Side-chain swaps in a nanobody against a Blautia DUF5348 domain-containing protein

Target sequence (the Blautia DUF5348 protein, possibly just one domain of it): MRNRREGILVCDTVNQGYDIRFGLEEYYGSLHCGSHFEVRVKGKWIPVRLELDLPDRWYLVGLSHVELNGLQARI

Starting nanobody sequence: QVQLVESGGGLVQAGGSLRLSCAASGFTHPILIMAWYRQAPGKEREWVAAIAAAKGTTKYADSVKGRFTISRDNAKNTVYLQMNSLKPEDTAVYYCYVKARGVYWGQGTQVTVSA

Here is the predicted structure of the unmutated complex.
């Protein structure tokens, strides 16, 4: 069973994608298409997959619409 | 170093065809999306067509659907735009776009469609 670590989903302007911030200077590392993790929605942890839609929109499979930057996440 | 080399632009009469090419090199991370954008004088840059590198899925702007075809040579990291039934309103600078770990733009190639 994976030991999941909690953080915040953040926009990674260097890589033009997303990352998870665990602390002040601590990051998971750039997420990629197909990355699996969980986000917190209405008090529950929901499994999601990060995907890239054409022409260049990042989204989470499992959520209808949401601003990705700032979501509570664990991986 | 990342390079995007576009070719195939030029002058063509309405109803004609052109094929644009963009050769991508120097990428150290997987390419996710290759696409074409265009910008006509006095207008904002607009998306034209895109192809997902892994799956080969394609998507087109409504204005070009049925006339333009995007394709990719996986072995060469080259994306193509076959433009058929060209209209004067297709006149623009066409830009190659690549999304990998970052986004990269080509210098653009002029396409001019005369009436």
């Amino acid at each position: 069973m994976r030991n999941r670590r909690e953080g915040i989903l953040v926009c990674d302007t260097v890589n033009q994608g997303y990352d998870i911030r665990f602390g002040l200077e601590e990051y998971y590392g750039s997420l990629h298409c197909g990355s699996h993790f969980e986000v917190r929605v209405k008090g529950k942890w929901i499994p999601v997959r990060l995907e890239l839609d054409l022409p260049d929109r990042w989204y989470l499979v499992g959520l209808s619409h949401v601003e990705l930057n700032g979501l509570q996440a664990r991986i | 170093q990342v390079q995007l080399v576009e070719s195939g632009g030029g002058l063509v009469q309405a109803g004609g065809s052109l094929r644009l090419s963009c050769a991508a090199s120097g990428f150290t991370h997987p390419i996710l999306i290759m696409a074409w954008y265009r910008q006509a004088p006095g207008k904002e840059r607009e998306w034209v067509a895109a192809i997902a590198a892994a799956k080969g899925t394609t998507k087109y702007a409504d204005s070009v659907k049925g006339r333009f075809t995007i394709s990719r040579d996986n072995a060469k990291n080259t994306v193509y735009l076959q433009m058929n039934s060209l209209k004067p309103e297709d006149t623009a600078v066409y830009y190659c776009y690549v999304k990998a770990r970052g986004v990269y733009w080509g210098q653009g190639t002029q396409v001019t469609v005369s009436a």

The site on the target comprised Gln16, Leu52, Asp53 and Trp58 in strands, and Asn15, Ser30, His32, Cys33, Leu54, Pro55 and Asp56 in loops. All structures and binding effects described here were predicted by computation, and none was measured. Residues are numbered sequentially along each chain, without an antibody numbering scheme.

In the starting model, the nanobody's CDR1 residues Leu32 and Ile33 lay against target Leu52, with Ile33 also reaching Leu54. Framework Trp47 and CDR2 Ala50 covered target Pro55, while Ala50 and Lys59 met Leu54. CDR3 faced the more polar side: Tyr97 and Lys99 reached target Asp56, Lys99 also touched Leu52 and Trp58 and hydrogen-bonded to the Gln16 backbone, Arg101 rested on Asn15, and Val103 on Gln16. At each step a script made swaps in the parent sequence, meaning the best design up to that point.

Step 1 made the CDR1 swap I33F, and predicted affinity fell. Ile33 had been nestled against target Leu52 and Leu54, whereas the variant could not be placed reliably on the target. Phenylalanine is also hydrophobic, but its wide, flat ring may have fitted poorly in a space that suited a compact branched chain.

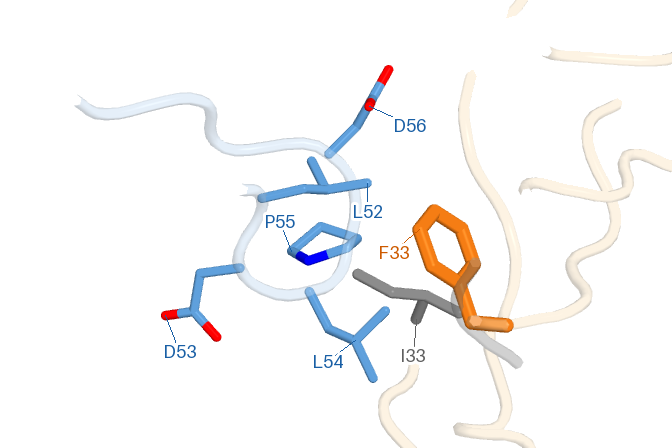
I33F is shown near target Leu52, Leu54 and Pro55, with the old side chain in gray, the new one in orange and target residues in blue. Here and below, any dashes link polar atoms that lie close in one sampled model; a bond that most other predictions lack is treated as absent in the text.

Step 2, Y97E in CDR3, gave a poorer predicted binder. Tyr97 had leaned on target Asp56 and hydrogen-bonded to it. No dependable pose emerged with glutamate, which would have brought a negative charge toward an aspartate and plausibly been repelled.

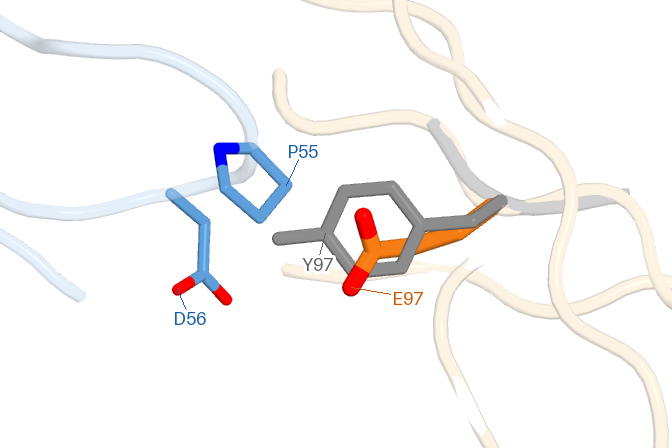
Y97E is overlaid on the earlier design's pose, beside target Pro55 and Asp56.

Step 3 combined R101W/G102N in CDR3 and was expected to hurt. Arg101 had rested on target Asn15, which Gly102 only grazed. The variant's placement was uncertain. A bulky indole might have suited this polar edge badly, or the loop might have needed glycine's flexibility, but the two swaps could not be separated.

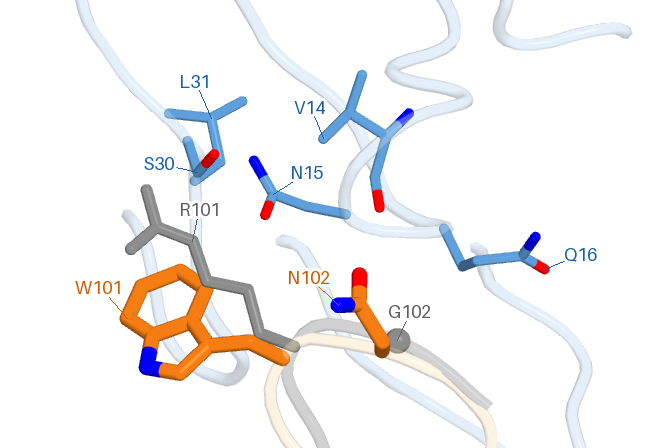
R101W/G102N is laid onto the earlier design's pose, near target Asn15, Gln16 and Ser30.

Step 4 introduced L32Q/T57I, and the result was expected to be a weaker binder. The nanobody's Leu32 had packed against target Leu52, while CDR2 Thr57 only brushed Leu54. The model did not settle on a convincing pose. Putting a polar amide against a leucine was a possible cost, though the change at 57 could also have contributed.

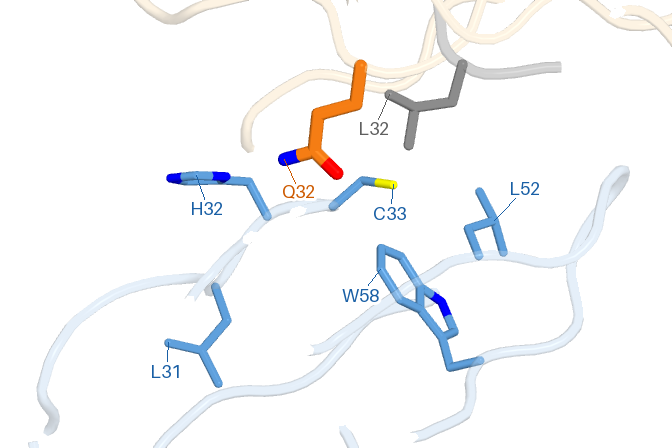
L32Q is shown with target His32, Cys33, Leu52 and Trp58.

In step 5, I33M/K59Y lowered predicted affinity. Both original residues had touched target Leu54, Ile33 also reaching Leu52 and Lys59 donating a hydrogen bond to the Leu54 backbone. The pair traded a branched chain for a flexible one and an amine for an aromatic ring. With no trustworthy model of the complex, the loss could not be assigned to either.

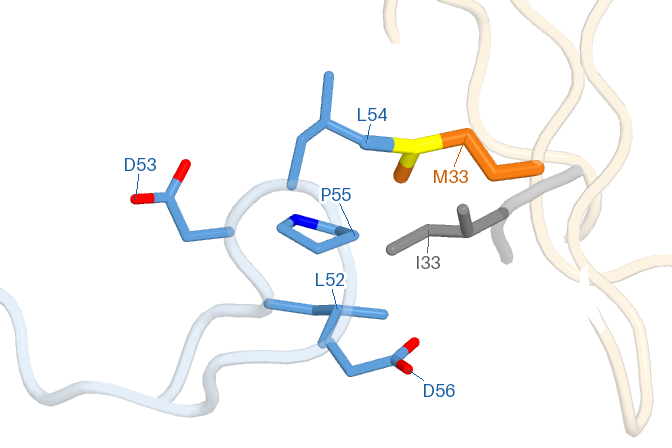
I33M is shown beside the target stretch from Leu52 to Asp56.

Step 6 was the conservative swap I33L, which made a poorer predicted binder. Leucine has the same size as isoleucine and branches one carbon farther out, yet the fit against target Leu52 and Leu54 gave way to an uncertain pose. Together with the phenylalanine result, this suggested that shape mattered at nanobody position 33 and that hydrophobicity alone was insufficient.

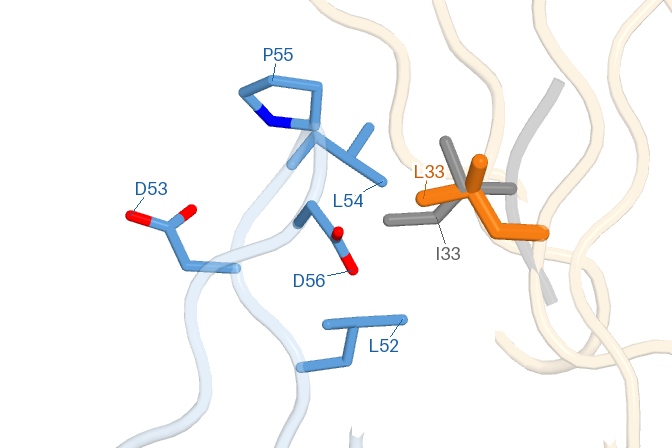
I33L is shown near target Leu52, Leu54 and Pro55.

Step 7, L32S, was expected to weaken binding. No well-defined complex was obtained. Serine is short and polar, so it probably could not replace the nonpolar surface that the nanobody's Leu32 had offered to target Leu52.

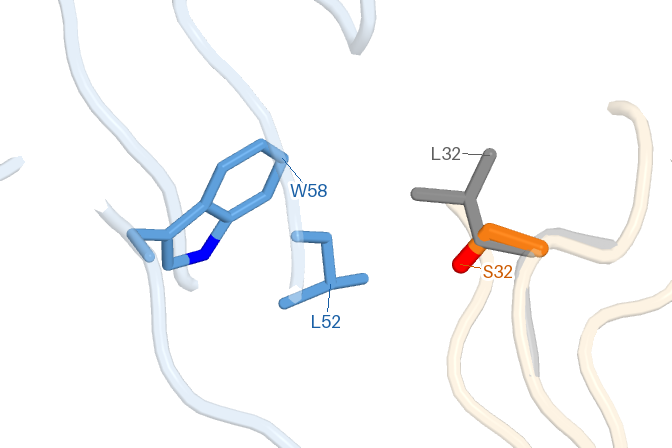
L32S is superimposed on the earlier design's pose, with target Leu52 and Trp58.

With L32V in step 8, predicted affinity dropped. Valine kept the hydrocarbon character, but it is shorter than leucine and branches next to the backbone. It may have met target Leu52 less well, although the pose was too doubtful to show this.

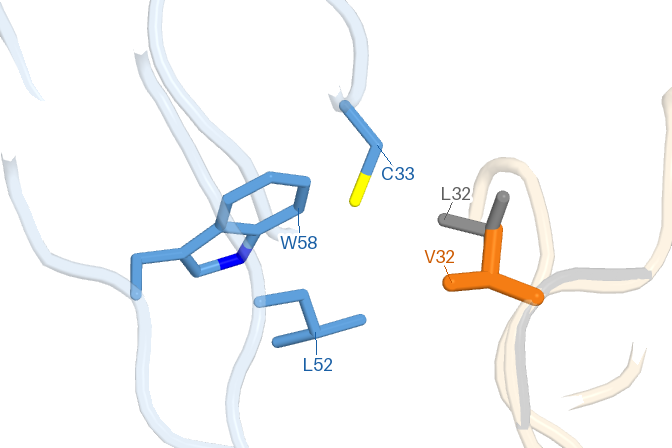
L32V is shown with target Cys33, Leu52 and Trp58.

Step 9 paired Y97H/G102E and produced a poorer predicted binder, with no reliable placement. Histidine can form hydrogen bonds, but it is shorter than the tyrosine that had reached target Asp56. Glutamate meanwhile added charge and bulk where glycine had skimmed Asn15. Either could have been responsible.

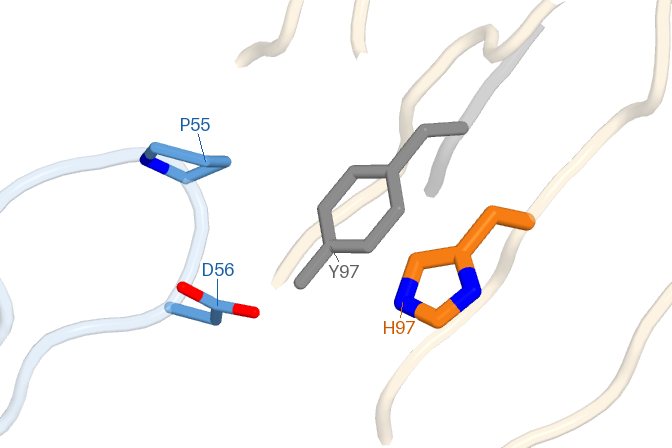
Y97H is shown next to target Pro55 and Asp56.

Step 10 made Y97L alone, and it was expected to hurt. Leucine has no side-chain donor to take over the tyrosine's hydrogen bond to target Asp56. The variant's binding mode was unresolved, but the result was consistent with that carboxylate needing a polar partner.

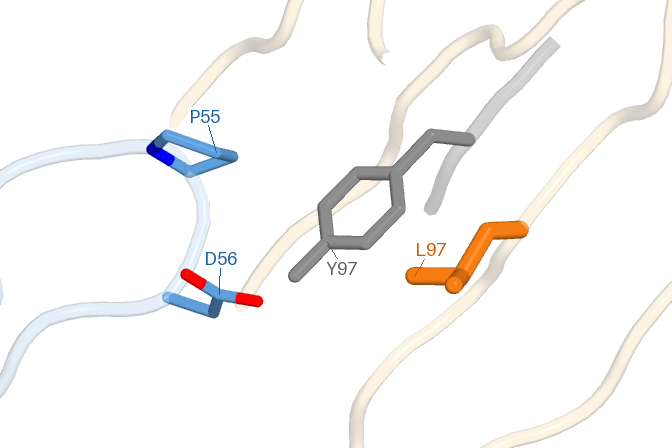
L97 from the Y97L swap is shown facing target Pro55 and Asp56.

In step 11, I51L/Y97D was expected to give a weaker binder. CDR2 Ile51 had made only marginal contact with target Leu54, whereas Tyr97 had been bonded to Asp56. No credible pose was found. Like-charge repulsion was a reasonable suspect, as with glutamate in step 2, though the swap at 51 was not tested separately.

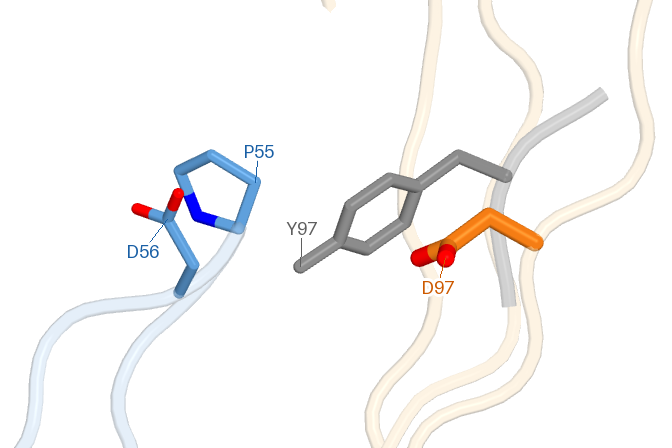
Y97D is shown alongside target Pro55 and Asp56.

Step 12 made Y97R, and predicted affinity rose. Arginine still lay against target Asp56, and a salt bridge replaced the tyrosine's hydrogen bond. A long side chain ending in a positively charged group of donors is a natural match for a carboxylate. That would also explain why the acidic, nonpolar and shorter residues tried here had fared worse. Y97R was carried into the parent sequence.

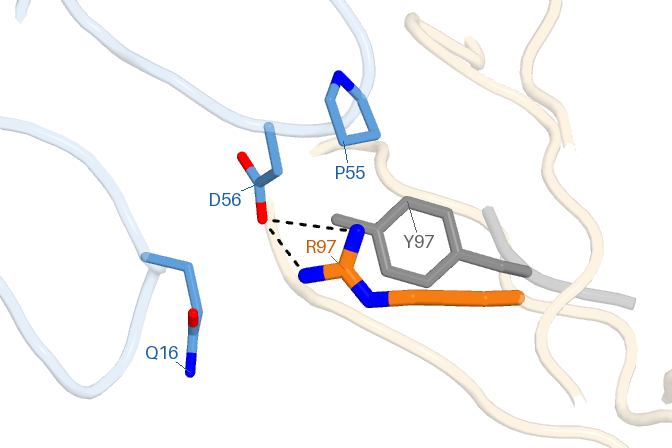
Y97R is shown with target Gln16, Pro55 and Asp56.

Step 13 tried L32M/V103Q, and predicted affinity fell sharply. The nanobody's Leu32 had packed against target Leu52, and CDR3 Val103 against Gln16. Both branched side chains became longer, more flexible ones, and the variant could not be positioned with confidence. The share belonging to each swap remained unknown.

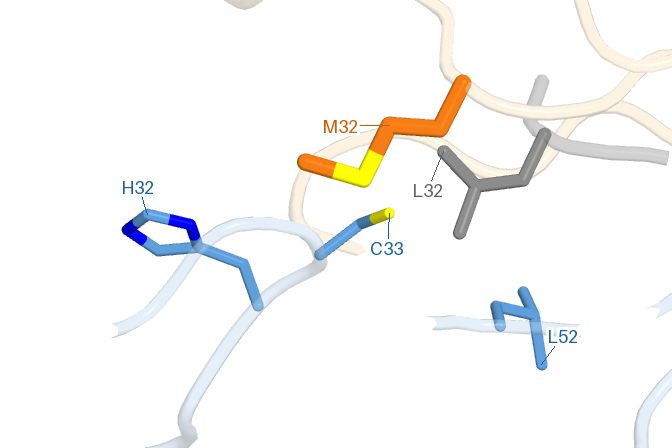
L32M is shown near target His32, Cys33 and Leu52.

Step 14, L32I/R101N, yielded a much poorer predicted binder. It changed the branching of the residue facing target Leu52, and shortened and neutralized the one resting on Asn15. The resulting pose was unreliable, so no new contacts could be used to tell the two effects apart.

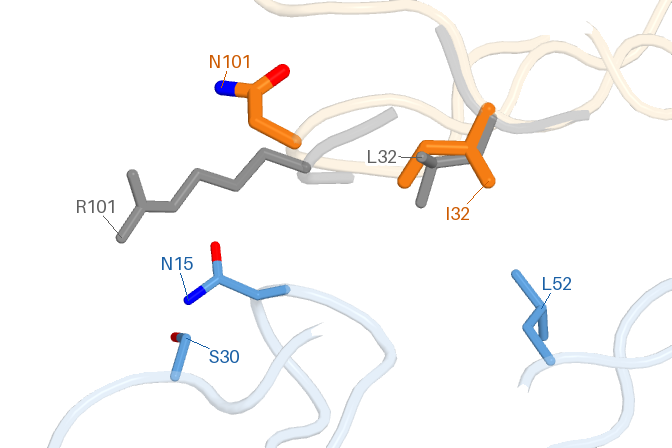
L32I/R101N is overlaid on the earlier design's pose, with target Asn15, Ser30 and Leu52.

Step 15 made L32I by itself, and it was expected to be a far weaker binder. This swap was therefore enough for a large loss without R101N. The parent's leucine contact with target Leu52 had no dependable counterpart in the variant. Moving the branch toward the backbone may have disturbed the fit among these particular neighbors, but the contacts did not explain so large an effect.

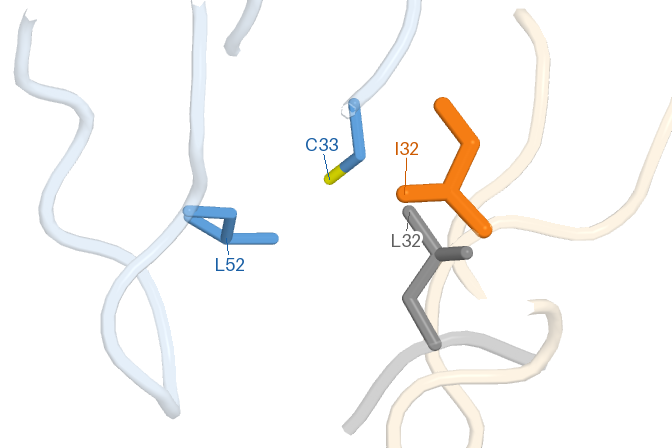
L32I is shown beside target Cys33 and Leu52.

Step 16 made the CDR2 swap A52N, which left predicted affinity about unchanged. The nanobody's Ala52 had scarcely reached target Leu54, and asparagine did no more. The position seemed to tolerate a larger residue, but a polar amide had little to offer a leucine. The parent sequence kept its alanine.

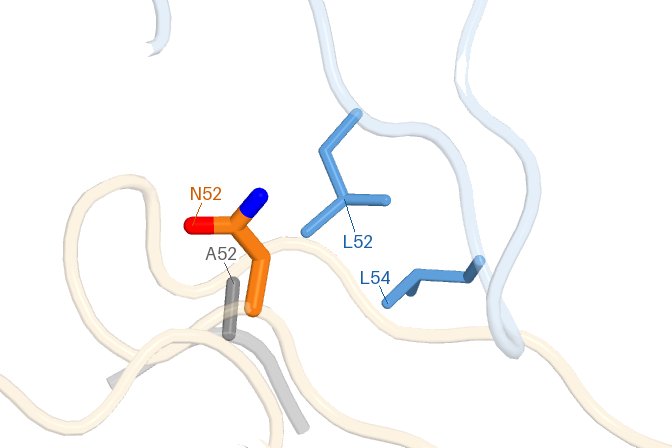
A52N is shown near target Leu52 and Leu54.

Step 17, A52M, gave a better predicted binder. Where alanine had only grazed target Leu54, methionine packed against it. Its long, flexible, nonpolar chain apparently bridged a gap that neither alanine nor asparagine had filled. A52M joined Y97R in the parent sequence.

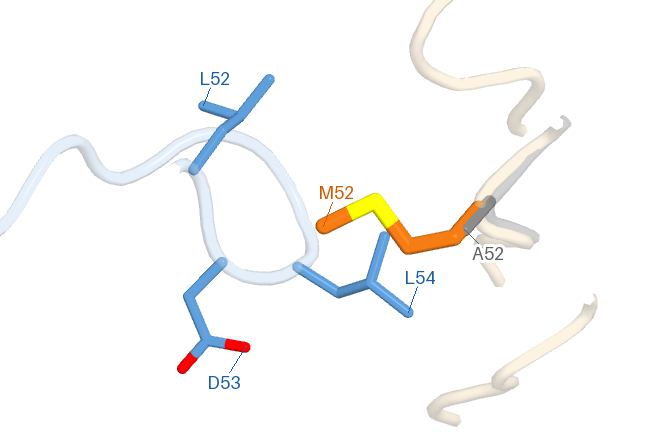
A52M is shown with target Leu52, Asp53 and Leu54.

Step 18 combined R97H/R101E and was expected to hurt greatly. It removed the arginine that formed a salt bridge with target Asp56 and reversed the charge of the residue lying on Asn15. The model offered no secure pose. Losing the salt bridge was a likely contributor, but making CDR3 more acidic at 101 could have mattered too.

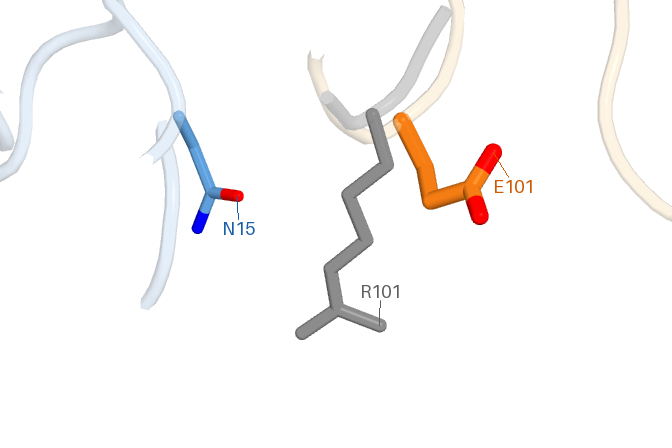
R101E is shown next to target Asn15.

Step 19 combined L32I/K99R, and the result was expected to be a stronger binder. The nanobody's Ile32 kept the contact with target Leu52 and also reached Cys33. In the parent, Lys99 had touched target Leu52, Trp58 and Asp56, with a salt bridge to Asp56 and a hydrogen bond to the Gln16 backbone. Arg99 retained the salt bridge, the hydrogen bond and the packing against Leu52 and Trp58, and added a hydrogen bond to the Asn15 backbone. Arginine's broad, multi-donor tip is well suited to engaging several acceptors at once.

Contacts shifted elsewhere as well. Arg97 gained a hydrogen bond to target Gln16, while Ile33 left target Leu52, Lys59 lost its hydrogen bond to the Leu54 backbone, and Arg101 no longer rested on Asn15. L32I had been very costly in step 15, so its effect may have depended on Arg99 or on Met52, both absent then, or it may have been a cost outweighed here. K99R was never tried alone, so the gain belonged to the pair, and both swaps were kept.

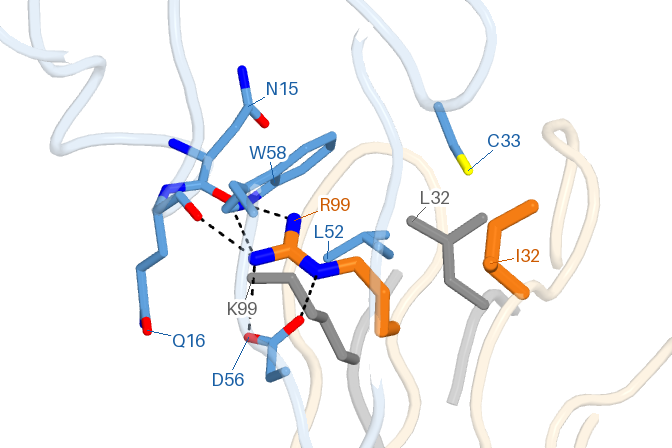
L32I/K99R is shown with target Asn15, Gln16, Cys33, Leu52, Asp56 and Trp58.

The best design overall carried L32I/A52M/Y97R/K99R. It was a far better predicted binder than the starting nanobody, although confidence in its modelled interface was only moderate.

Final nanobody sequence: QVQLVESGGGLVQAGGSLRLSCAASGFTHPIIIMAWYRQAPGKEREWVAAIMAAKGTTKYADSVKGRFTISRDNAKNTVYLQMNSLKPEDTAVYYCRVRARGVYWGQGTQVTVSA

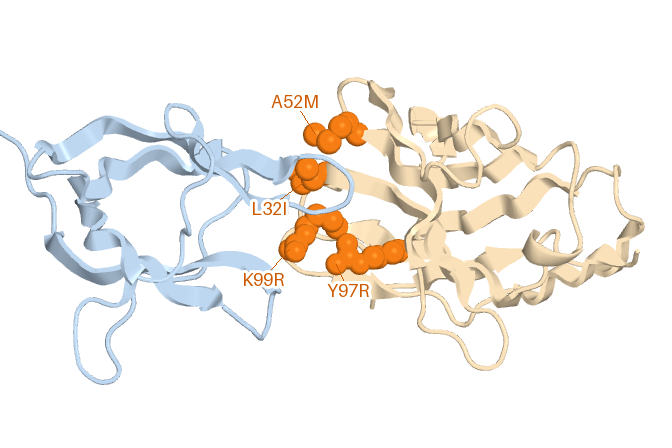
The whole final complex is shown with the target in pale blue, the nanobody in pale orange and the side chains that differ from the start as orange spheres.

Taken together, the predictions favored long, positively charged hydrogen-bond donors on the polar side of this site. Arginine at nanobody position 97 paired with target Asp56 and bonded to Gln16. Arginine at 99, gained together with Ile32, linked Asp56 to the backbone of Asn15 and Gln16 while lying against Leu52 and Trp58. Val103 added packing against Gln16.

On the hydrophobic side, the predictions favored closely fitted nonpolar residues. Target Leu54 was covered by the nanobody's Ile33, Ala50, Met52 and Lys59, and Pro55 by Trp47 and Ala50. Position 52 benefited from methionine's nonpolar reach and gained nothing from asparagine. Position 32 was best served by a branched aliphatic residue against target Leu52: leucine in the earlier designs, and isoleucine only in the company of Met52 and Arg99.

The predictions argued against acidic, nonpolar or short side chains at 97, against serine or valine at 32, and against replacing Ile33, even with leucine. Changes at 101, 102 and 103 appeared only in unfavorable pairs, so their individual effects stayed open. Because the unfavorable variants lacked reliable poses, they showed which swaps to avoid more clearly than why.